This target asks a binder to solve two problems at once. Its helices present a greasy patch, L20, F27 and F45, ringed by charges of both signs: R17 and R24 on one hand, E28, E49 and E52 on the other, with E30 in a loop nearby. Beside them runs a proline-rich loop, Y56 to A63, that offers small nonpolar side chains and exposed backbone. A binder has to cover the grease without burying a charge that lacks a partner.

The target is the antitoxin component HigA of a HigAB toxin-antitoxin module from Rhizobium, possibly a single domain of it. The binder is a nanobody. Nothing here has been measured: structures and outcomes alike are computed predictions.

Target sequence: MFASDTSQELQNENEYRAALAEIRPYFEGEPDEGSDEAARFRMLFILIENYEAEHYPAVPAKATKTR
Starting nanobody: QVQLQESGGGLVQAGGSLRLSCAASGNIVSRYAMGWYRQAPGKEREFVAGIYGGKIKYADSVKGRFTISRDNAKNTVYLQMNSLKPEDTAVYYCAAGITFYEWLYWGQGTQVTVSS

This is the structural model for those sequences.
Amino acid sequence: MFASDTSQELQNENEYRAALAEIRPYFEGEPDEGSDEAARFRMLFILIENYEAEHYPAVPAKATKTR
Amino acid sequence: QVQLQESGGGLVQAGGSLRLSCAASGNIVSRYAMGWYRQAPGKEREFVAGIYGGKIKYADSVKGRFTISRDNAKNTVYLQMNSLKPEDTAVYYCAAGITFYEWLYWGQGTQVTVSS
């Protein structure tokens, strides 16, 4: 069954944080064009972006810690 | 792994301009969210500008005066600061992250001082 791209959403902070953890390696290692990994990266990017748009301020207010 | 080095800070009179640069080690500027934060004495570090893919964001206090840009071939991010005010005085930090809300790497900072 195709999980519809338009119906999938991250439901809570735990899922959001898991998505952040899953997507991080794709930033450090570019997936092959057309691969399942590249498709997963794009999906995670959209899910994370949508969650942030709904739950976070439009402009970040403060930085995370620097230590 | 990733190291970020800011440069271009200094002392400038109000109304003047500076351009900050953030040179990154590693293959990151084209794929990561890149941002500039600043921290004035006794205050929390605050967002100034960010660029991520085709999306650019600015803090309200700098809109119209500051411009963020990047050069992917040089793996470098810039912050053009025009019409500087004394309230812009701060240490400016470059950051790279997964999103504008999840920053992974920070530079050492560069001092900008705007005299009236």

Numbering simply counts along each chain shown, so it is not a standard antibody scheme. Each design is compared with the baseline, the best design so far.

## Design 1: positions 52 and 100

The changes are Y to W at position 52, in CDR2, and F to V at position 100, in CDR3. In the starting design Y52 lies against the target's F45, while F100 only grazes P60.

The pair is predicted to weaken binding, so the baseline stays. The model gives no trustworthy placement for either new side chain. Both changes alter side-chain size, one up and one down, but the contacts don't say which matters.

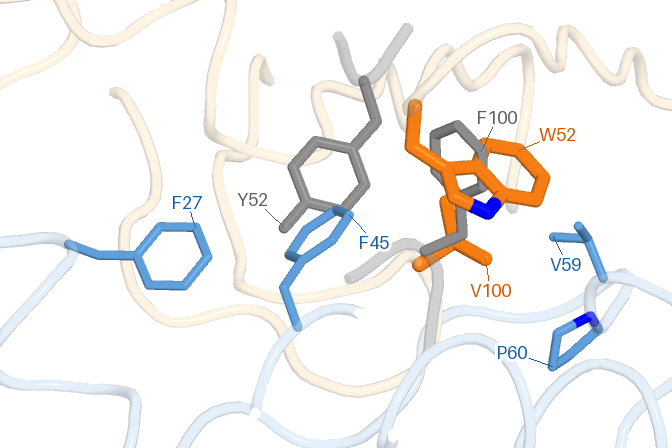
Close-up of Y to W at position 52 and F to V at position 100, with old side chains gray, new ones orange, and the target's F27, F45, V59 and P60 blue. In every panel, a dashed line is a polar contact in that particular model; the description keeps to bonds found in a majority of the models.

## Design 2: positions 52 and 53

Two CDR2 neighbors change: Y to H at position 52 and G to K at position 53. Y52 rests on the target's F45; G53 has no steady contact with the target.

The modelled interface improves, and both changes carry forward. H52 keeps the F45 contact and K53 now reaches F45 too. Elsewhere, binder R31 gains an H-bond to the backbone of F27, and I98 touches L20. A likely reason is that K supplies a side chain where G has none, though the two changes are not separated.

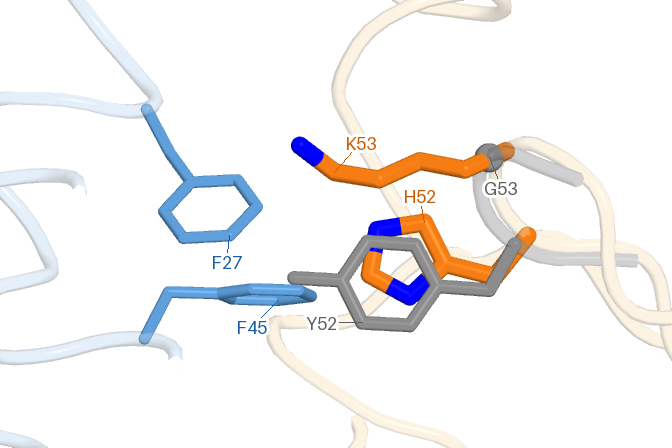
Close-up of Y to H at position 52 and G to K at position 53, with the target's F27 and F45.

## Design 3: positions 58 and 100

Here Y becomes W at position 58, in CDR2, and F becomes R at position 100, in CDR3. Both old residues sit at the margin: Y58 brushes the target's V59, and F100 brushes P60.

This one is far inferior by the score, and the baseline stands. Neither new side chain is placed with confidence. One plausible inference is that a charged R is poorly suited to the nonpolar surroundings of P60, but W58 could be equally to blame.

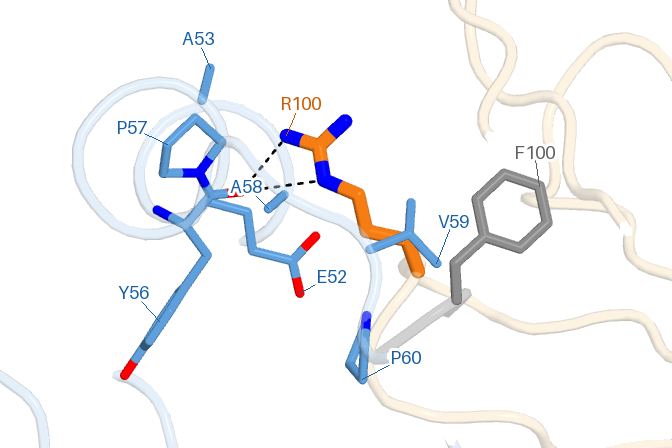
Close-up of F to R at position 100, with the target's E52, A53, Y56, P57, A58, V59 and P60.

## Design 4: position 101

The single change is Y to M at position 101, in CDR3. Y101 lies against the target's E52, Y56 and P60, and its side chain H-bonds to the backbone of P57 and A58.

The change is computed to be unfavorable, and the baseline stays. M101 still covers E52, Y56 and P60, but both H-bonds are gone. K55 also loses its salt bridge with E49, and K57 its H-bond to the backbone of A58. The probable reason is that M can fill space as Y does but has no hydroxyl to H-bond with.

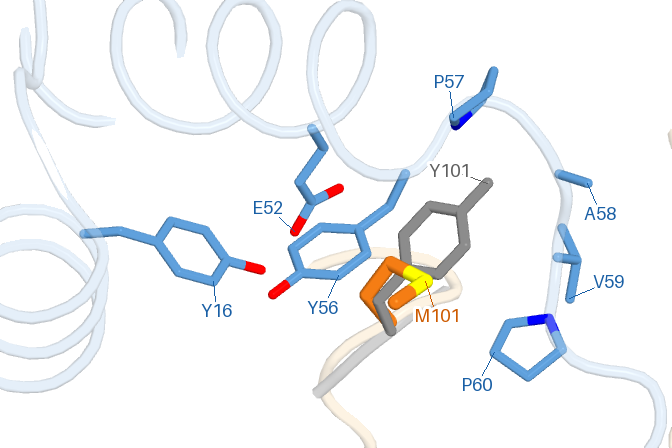
Close-up of Y to M at position 101, with the target's Y16, E52, Y56, P57, A58, V59 and P60.

## Design 5: position 31

R becomes Y at position 31, in CDR1. R31 touches the target's F27 and E30 and H-bonds to the backbone of F27.

The change is predicted to weaken binding, so R31 remains. Y31 actually touches more of the target: Y26, F27, E30 and F41, with an H-bond to the backbone of Y26. What it lacks is a positive charge beside E30, which may be why the extra contacts don't pay.

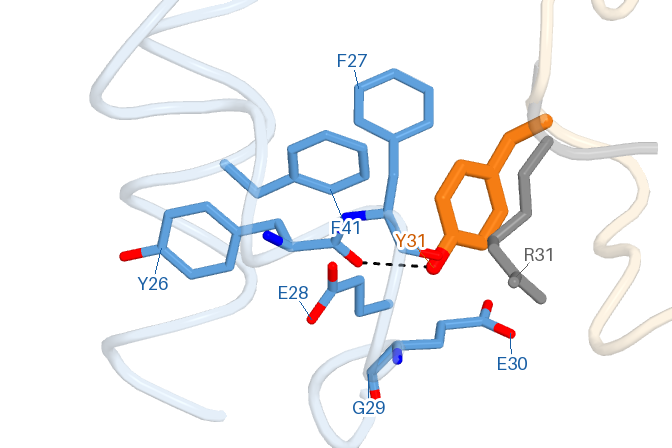
Close-up of R to Y at position 31, with the target's Y26, F27, E28, G29, E30 and F41.

## Design 6: positions 53 and 100

K goes back to G at position 53, and F becomes S at position 100. K53 lies against the target's F45, and F100 just meets P60.

The modelled interface deteriorates badly, and the baseline holds. Neither replacement has a reliable position. Both changes remove side-chain bulk, which probably costs contact with the target, but the shares of the loss can't be divided.

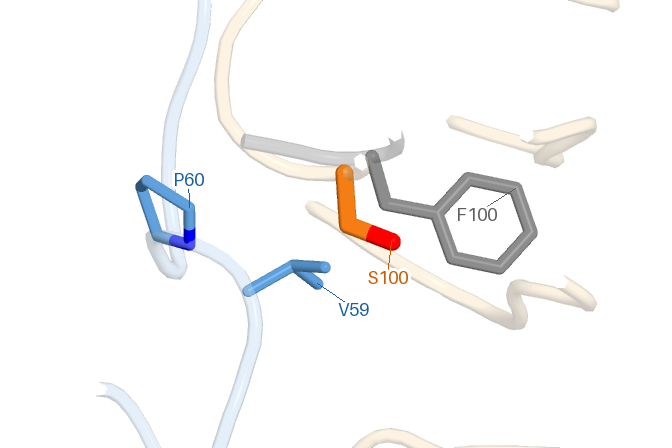
Close-up of F to S at position 100, with the target's V59 and P60.

## Design 7: positions 32 and 105

Y becomes V at position 32, in CDR1, and Y becomes F at position 105, in CDR3. Y32 sits on the target's F27; Y105 H-bonds to E28.

The pair is inferior by the score, and neither change is kept. The whole pose shifts. V32 moves to F45, F105 rests on R24 and F27, and K53 gains a salt bridge with E49, while R31 loses its contact with E30 and its H-bond to the backbone of F27. As an inference, the pair gives up an aromatic ring at 32 and a hydroxyl at 105, and the new contacts don't make up for them.

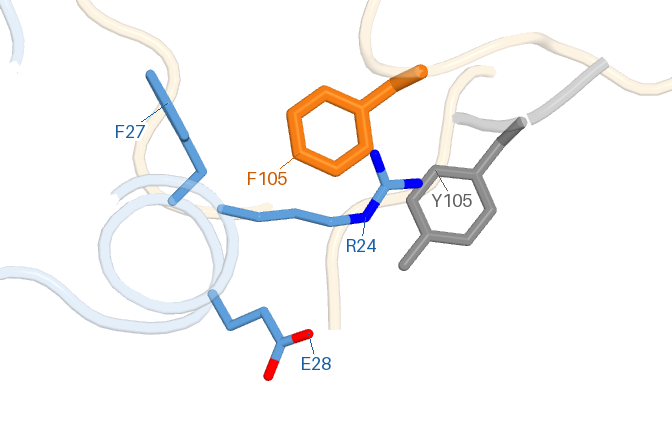
Close-up of Y to F at position 105, with the target's R24, F27 and E28.

## Design 8: position 98

I becomes L at position 98, in CDR3. I98 nestles among the target's L20, I23, R24 and F27.

The change is computed to be favorable, and L98 joins the baseline. It keeps L20, R24 and F27 but gives up I23, so the contact list doesn't explain the gain. Perhaps the differently branched side chain, just as greasy, simply fits better.

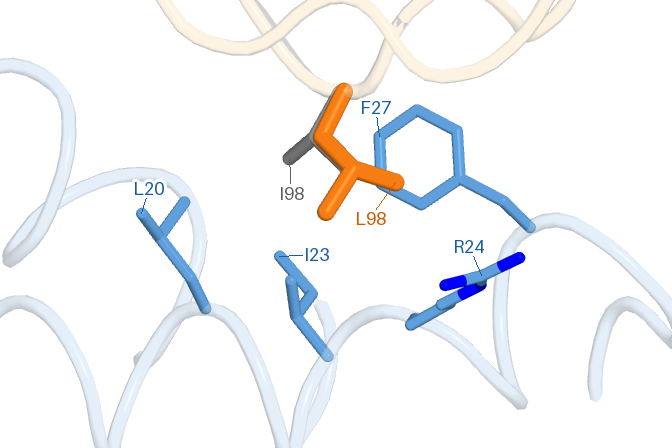
Close-up of I to L at position 98, with the target's L20, I23, R24 and F27.

## Design 9: positions 99 and 104

Two CDR3 residues change: T to H at position 99 and L to E at position 104. T99 touches and H-bonds to the target's E52, and L104 lies against R24.

Binding is predicted to weaken greatly, and the baseline is unchanged. Neither new side chain can be placed with confidence. E104 could in principle pair with R24, so charge alone doesn't account for the loss, and this design can't say which change does the damage.

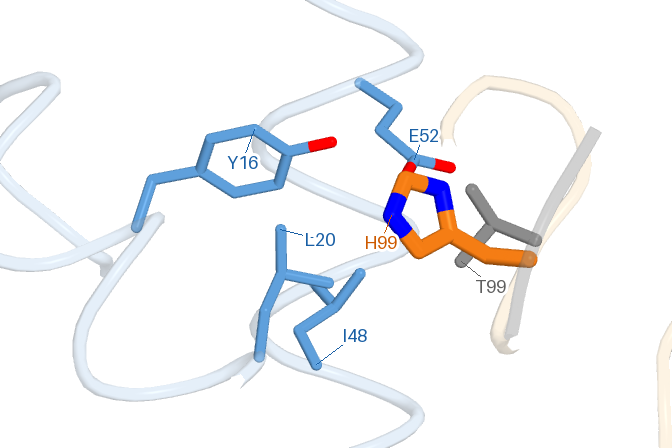
Close-up of T to H at position 99, with the target's Y16, L20, I48 and E52.

## Design 10: positions 32 and 97

Y becomes W at position 32, and G becomes V at position 97, in CDR3. Y32 covers the target's F27, which G97 only just reaches.

The combination is far inferior by the score and is dropped. No dependable pose emerges. Both changes add bulk near F27, so crowding is a reasonable guess, with no way to apportion it.

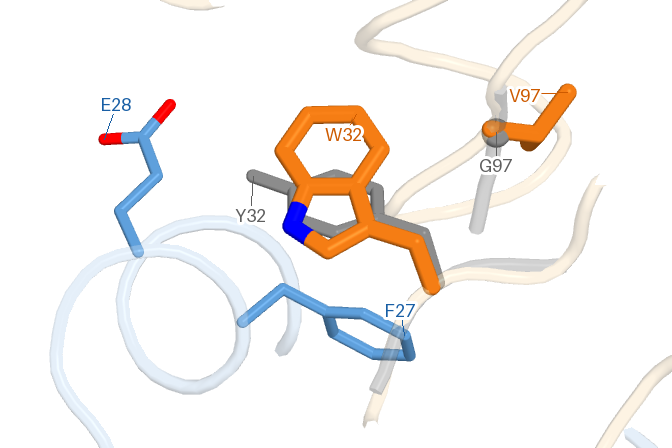
Close-up of Y to W at position 32 and G to V at position 97, laid onto the earlier design's pose, with the target's F27 and E28.

## Design 11: positions 102 and 104

E becomes Q at position 102, in CDR3, and L becomes E at position 104. E102 forms a salt bridge with the target's R17 and touches L20; L104 rests on R24.

The pair is computed to be unfavorable, and the baseline stays. Q102 keeps L20 and H-bonds to Y16, while E104 forms a salt bridge with R24. Lost are the R17 salt bridge and Y105's H-bond to E28. One ion pair is in effect swapped for another, probably at the cost of L104's nonpolar contact.

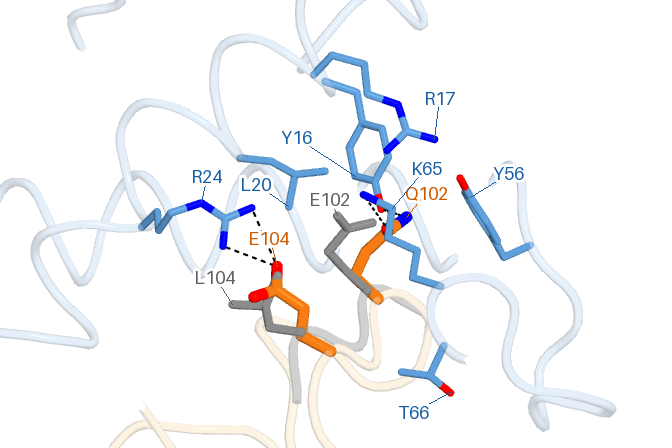
Close-up of E to Q at position 102 and L to E at position 104, with the target's Y16, R17, L20, R24, Y56, K65 and T66.

## Design 12: position 99

T to H at position 99 is now tried alone. T99 still touches and H-bonds to the target's E52.

Even by itself, the change makes the modelled interface much worse, so T99 stays. There is no confident placement for H99. Its ring is much bulkier than T, and a lack of room is the likeliest explanation.

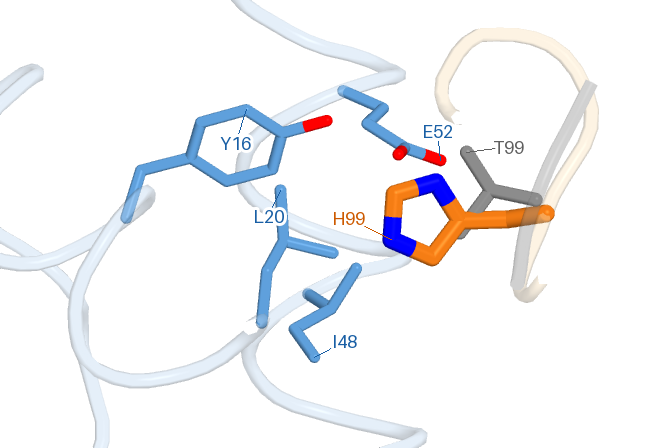
Close-up of T to H at position 99, laid onto the earlier design's pose, with the target's Y16, L20, I48 and E52.

## Design 13: position 32

Y becomes K at position 32, where the old ring sits on the target's F27.

The score barely moves, and the baseline keeps Y32. K32 still touches F27, forms a salt bridge with E30 and H-bonds to the backbone of Y26. In exchange, R31 loses its contact with E30 and its H-bond to the backbone of F27, and L98 loses L20. It seems that one positive charge near E30 largely replaces another.

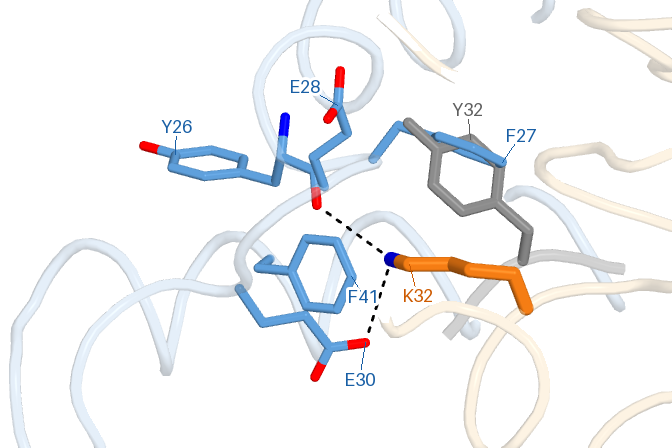
Close-up of Y to K at position 32, with the target's Y26, F27, E28, E30 and F41.

## Design 14: position 57

K becomes V at position 57, in CDR2. K57 touches the target's A58 and H-bonds to its backbone.

The change is predicted to weaken binding, and K57 stays. V57 settles against V59 instead. The salt bridge from K55 to E49 and Y101's H-bond to the backbone of A58 disappear as well. V's side chain cannot H-bond, which likely explains at least part of the loss.

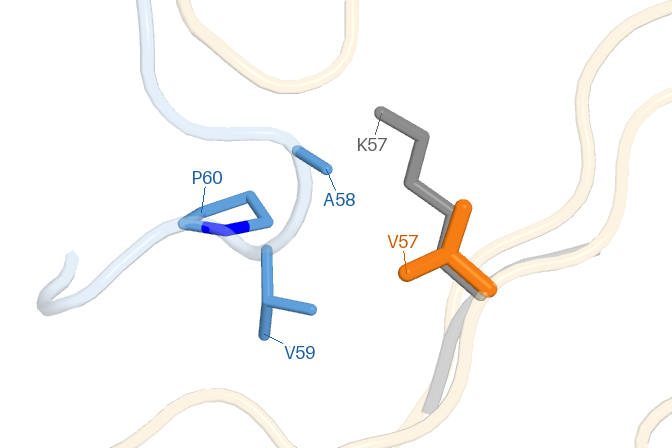
Close-up of K to V at position 57, with the target's A58, V59 and P60.

## Design 15: position 104

L to E at position 104 now stands alone. L104 lies against the target's R24.

It is far inferior by the score, and L104 is retained. E104 does form a salt bridge with R24, yet R45 loses its backbone-to-backbone H-bond with A63, and Y105 its H-bond to E28. The inference is that the new ion pair doesn't repay the lost nonpolar side chain.

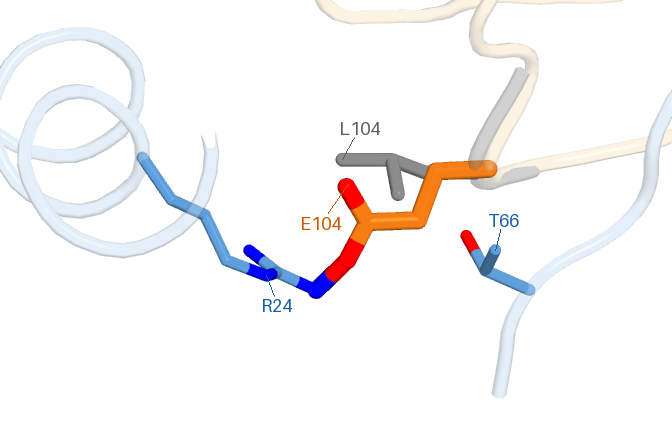
Close-up of L to E at position 104, with the target's R24 and T66.

## Design 16: positions 99 and 105

T becomes K at position 99, and Y becomes E at position 105. T99 touches and H-bonds to the target's E52; Y105 H-bonds to E28.

The modelled interface deteriorates sharply, and the baseline stands. Neither new residue is placed reliably. E105 would bring a negative charge toward E28, a plausible source of repulsion, but K99 may contribute too.

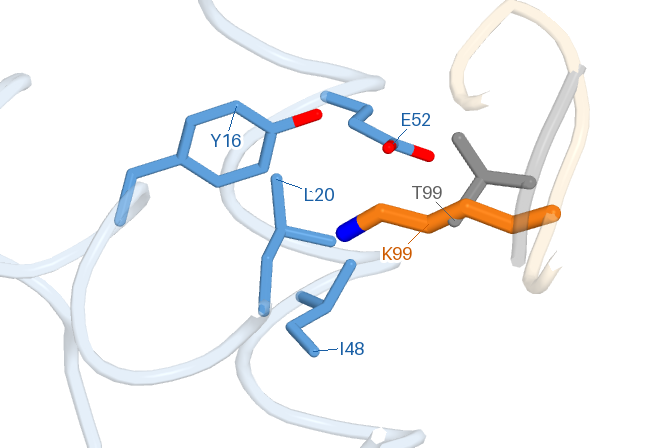
Close-up of T to K at position 99, laid onto the earlier design's pose, with the target's Y16, L20, I48 and E52.

## Design 17: position 104

This time L becomes Y at position 104, again replacing a residue that rests on the target's R24.

The change is computed to be highly unfavorable, so L104 stays. Y104 still touches R24, and no other contact is seen to change. The contacts therefore don't explain the drop; the larger, more polar side chain may simply fit less well.

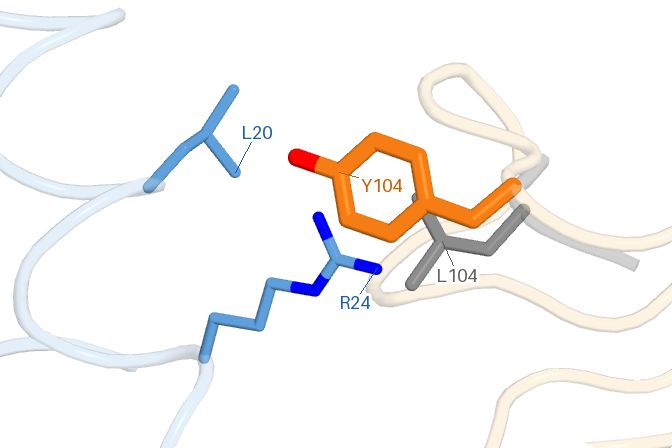
Close-up of L to Y at position 104, with the target's L20 and R24.

## Design 18: position 52

H becomes F at position 52. H52 lies against the target's F45.

The change is predicted to strengthen binding, and F52 enters the baseline. It touches both F27 and F45, although R31's H-bond to the backbone of F27 and Y105's to E28 are lost. A nonpolar ring probably suits two phenylalanines better than the more polar H.

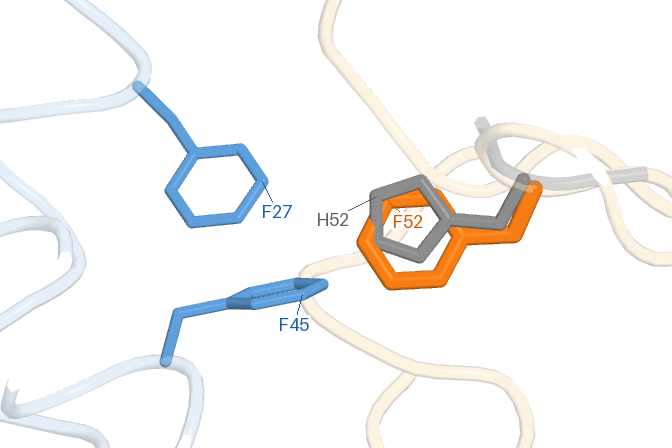
Close-up of H to F at position 52, with the target's F27 and F45.

## Design 19: position 59

A becomes V at position 59, in CDR2, where A59 makes only slight contact with the target's V59.

The result is a virtual tie, so the baseline keeps A59. V59 of the binder meets V59 of the target just as lightly, and F47 loses a backbone-to-backbone H-bond with A61. A small nonpolar change at the margin plausibly has little to act on.

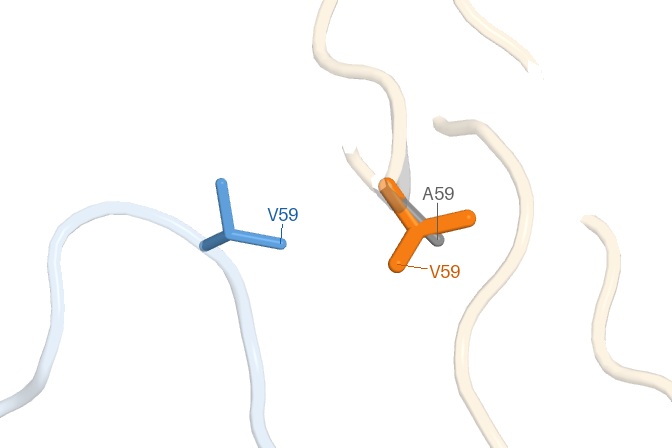
Close-up of A to V at position 59, with the target's V59.

## The overall best

The best design is the baseline after design 18. It differs from the start by F at 52, K at 53 and L at 98, and is predicted to be far better, with moderate confidence in its interface.

Final nanobody: QVQLQESGGGLVQAGGSLRLSCAASGNIVSRYAMGWYRQAPGKEREFVAGIFKGKIKYADSVKGRFTISRDNAKNTVYLQMNSLKPEDTAVYYCAAGLTFYEWLYWGQGTQVTVSS

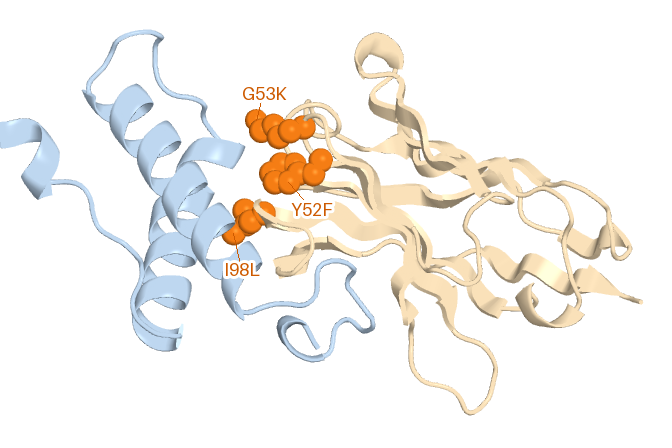
The whole final complex, with the target pale blue, the binder pale orange, and the side chains that differ from the start shown as orange spheres.

## What this target wants from a binder

The predictions favor a nonpolar core over L20, F27 and F45: F at 52 and L at 98. K at 53 reaches F45 as well, but its benefit is only ever seen alongside another change. At 104, keep L beside R24, since both E and Y score far worse alone.

Around that core, the predictions favor side chains that answer the target's polar groups. R31 suits E30, and E102 pairs with R17, though E102 is tested only in combination. Y101 and K57 reach the backbone of the proline-rich loop, and replacing either with a side chain that can't do so is unfavorable. T99 should stay small and able to H-bond to E52; H fails there alone, and K fails in a pair.

Position 32 is more forgiving: K matches Y, while V and W appear only in losing pairs. Position 105 is best left as Y, with the same caveat about pairs. At 100, V, R and S all lose, but always with a partner, so the case for F is suggestive only. Above all, avoid trading a well-fitted nonpolar contact for a new salt bridge, or adding bulk at 99.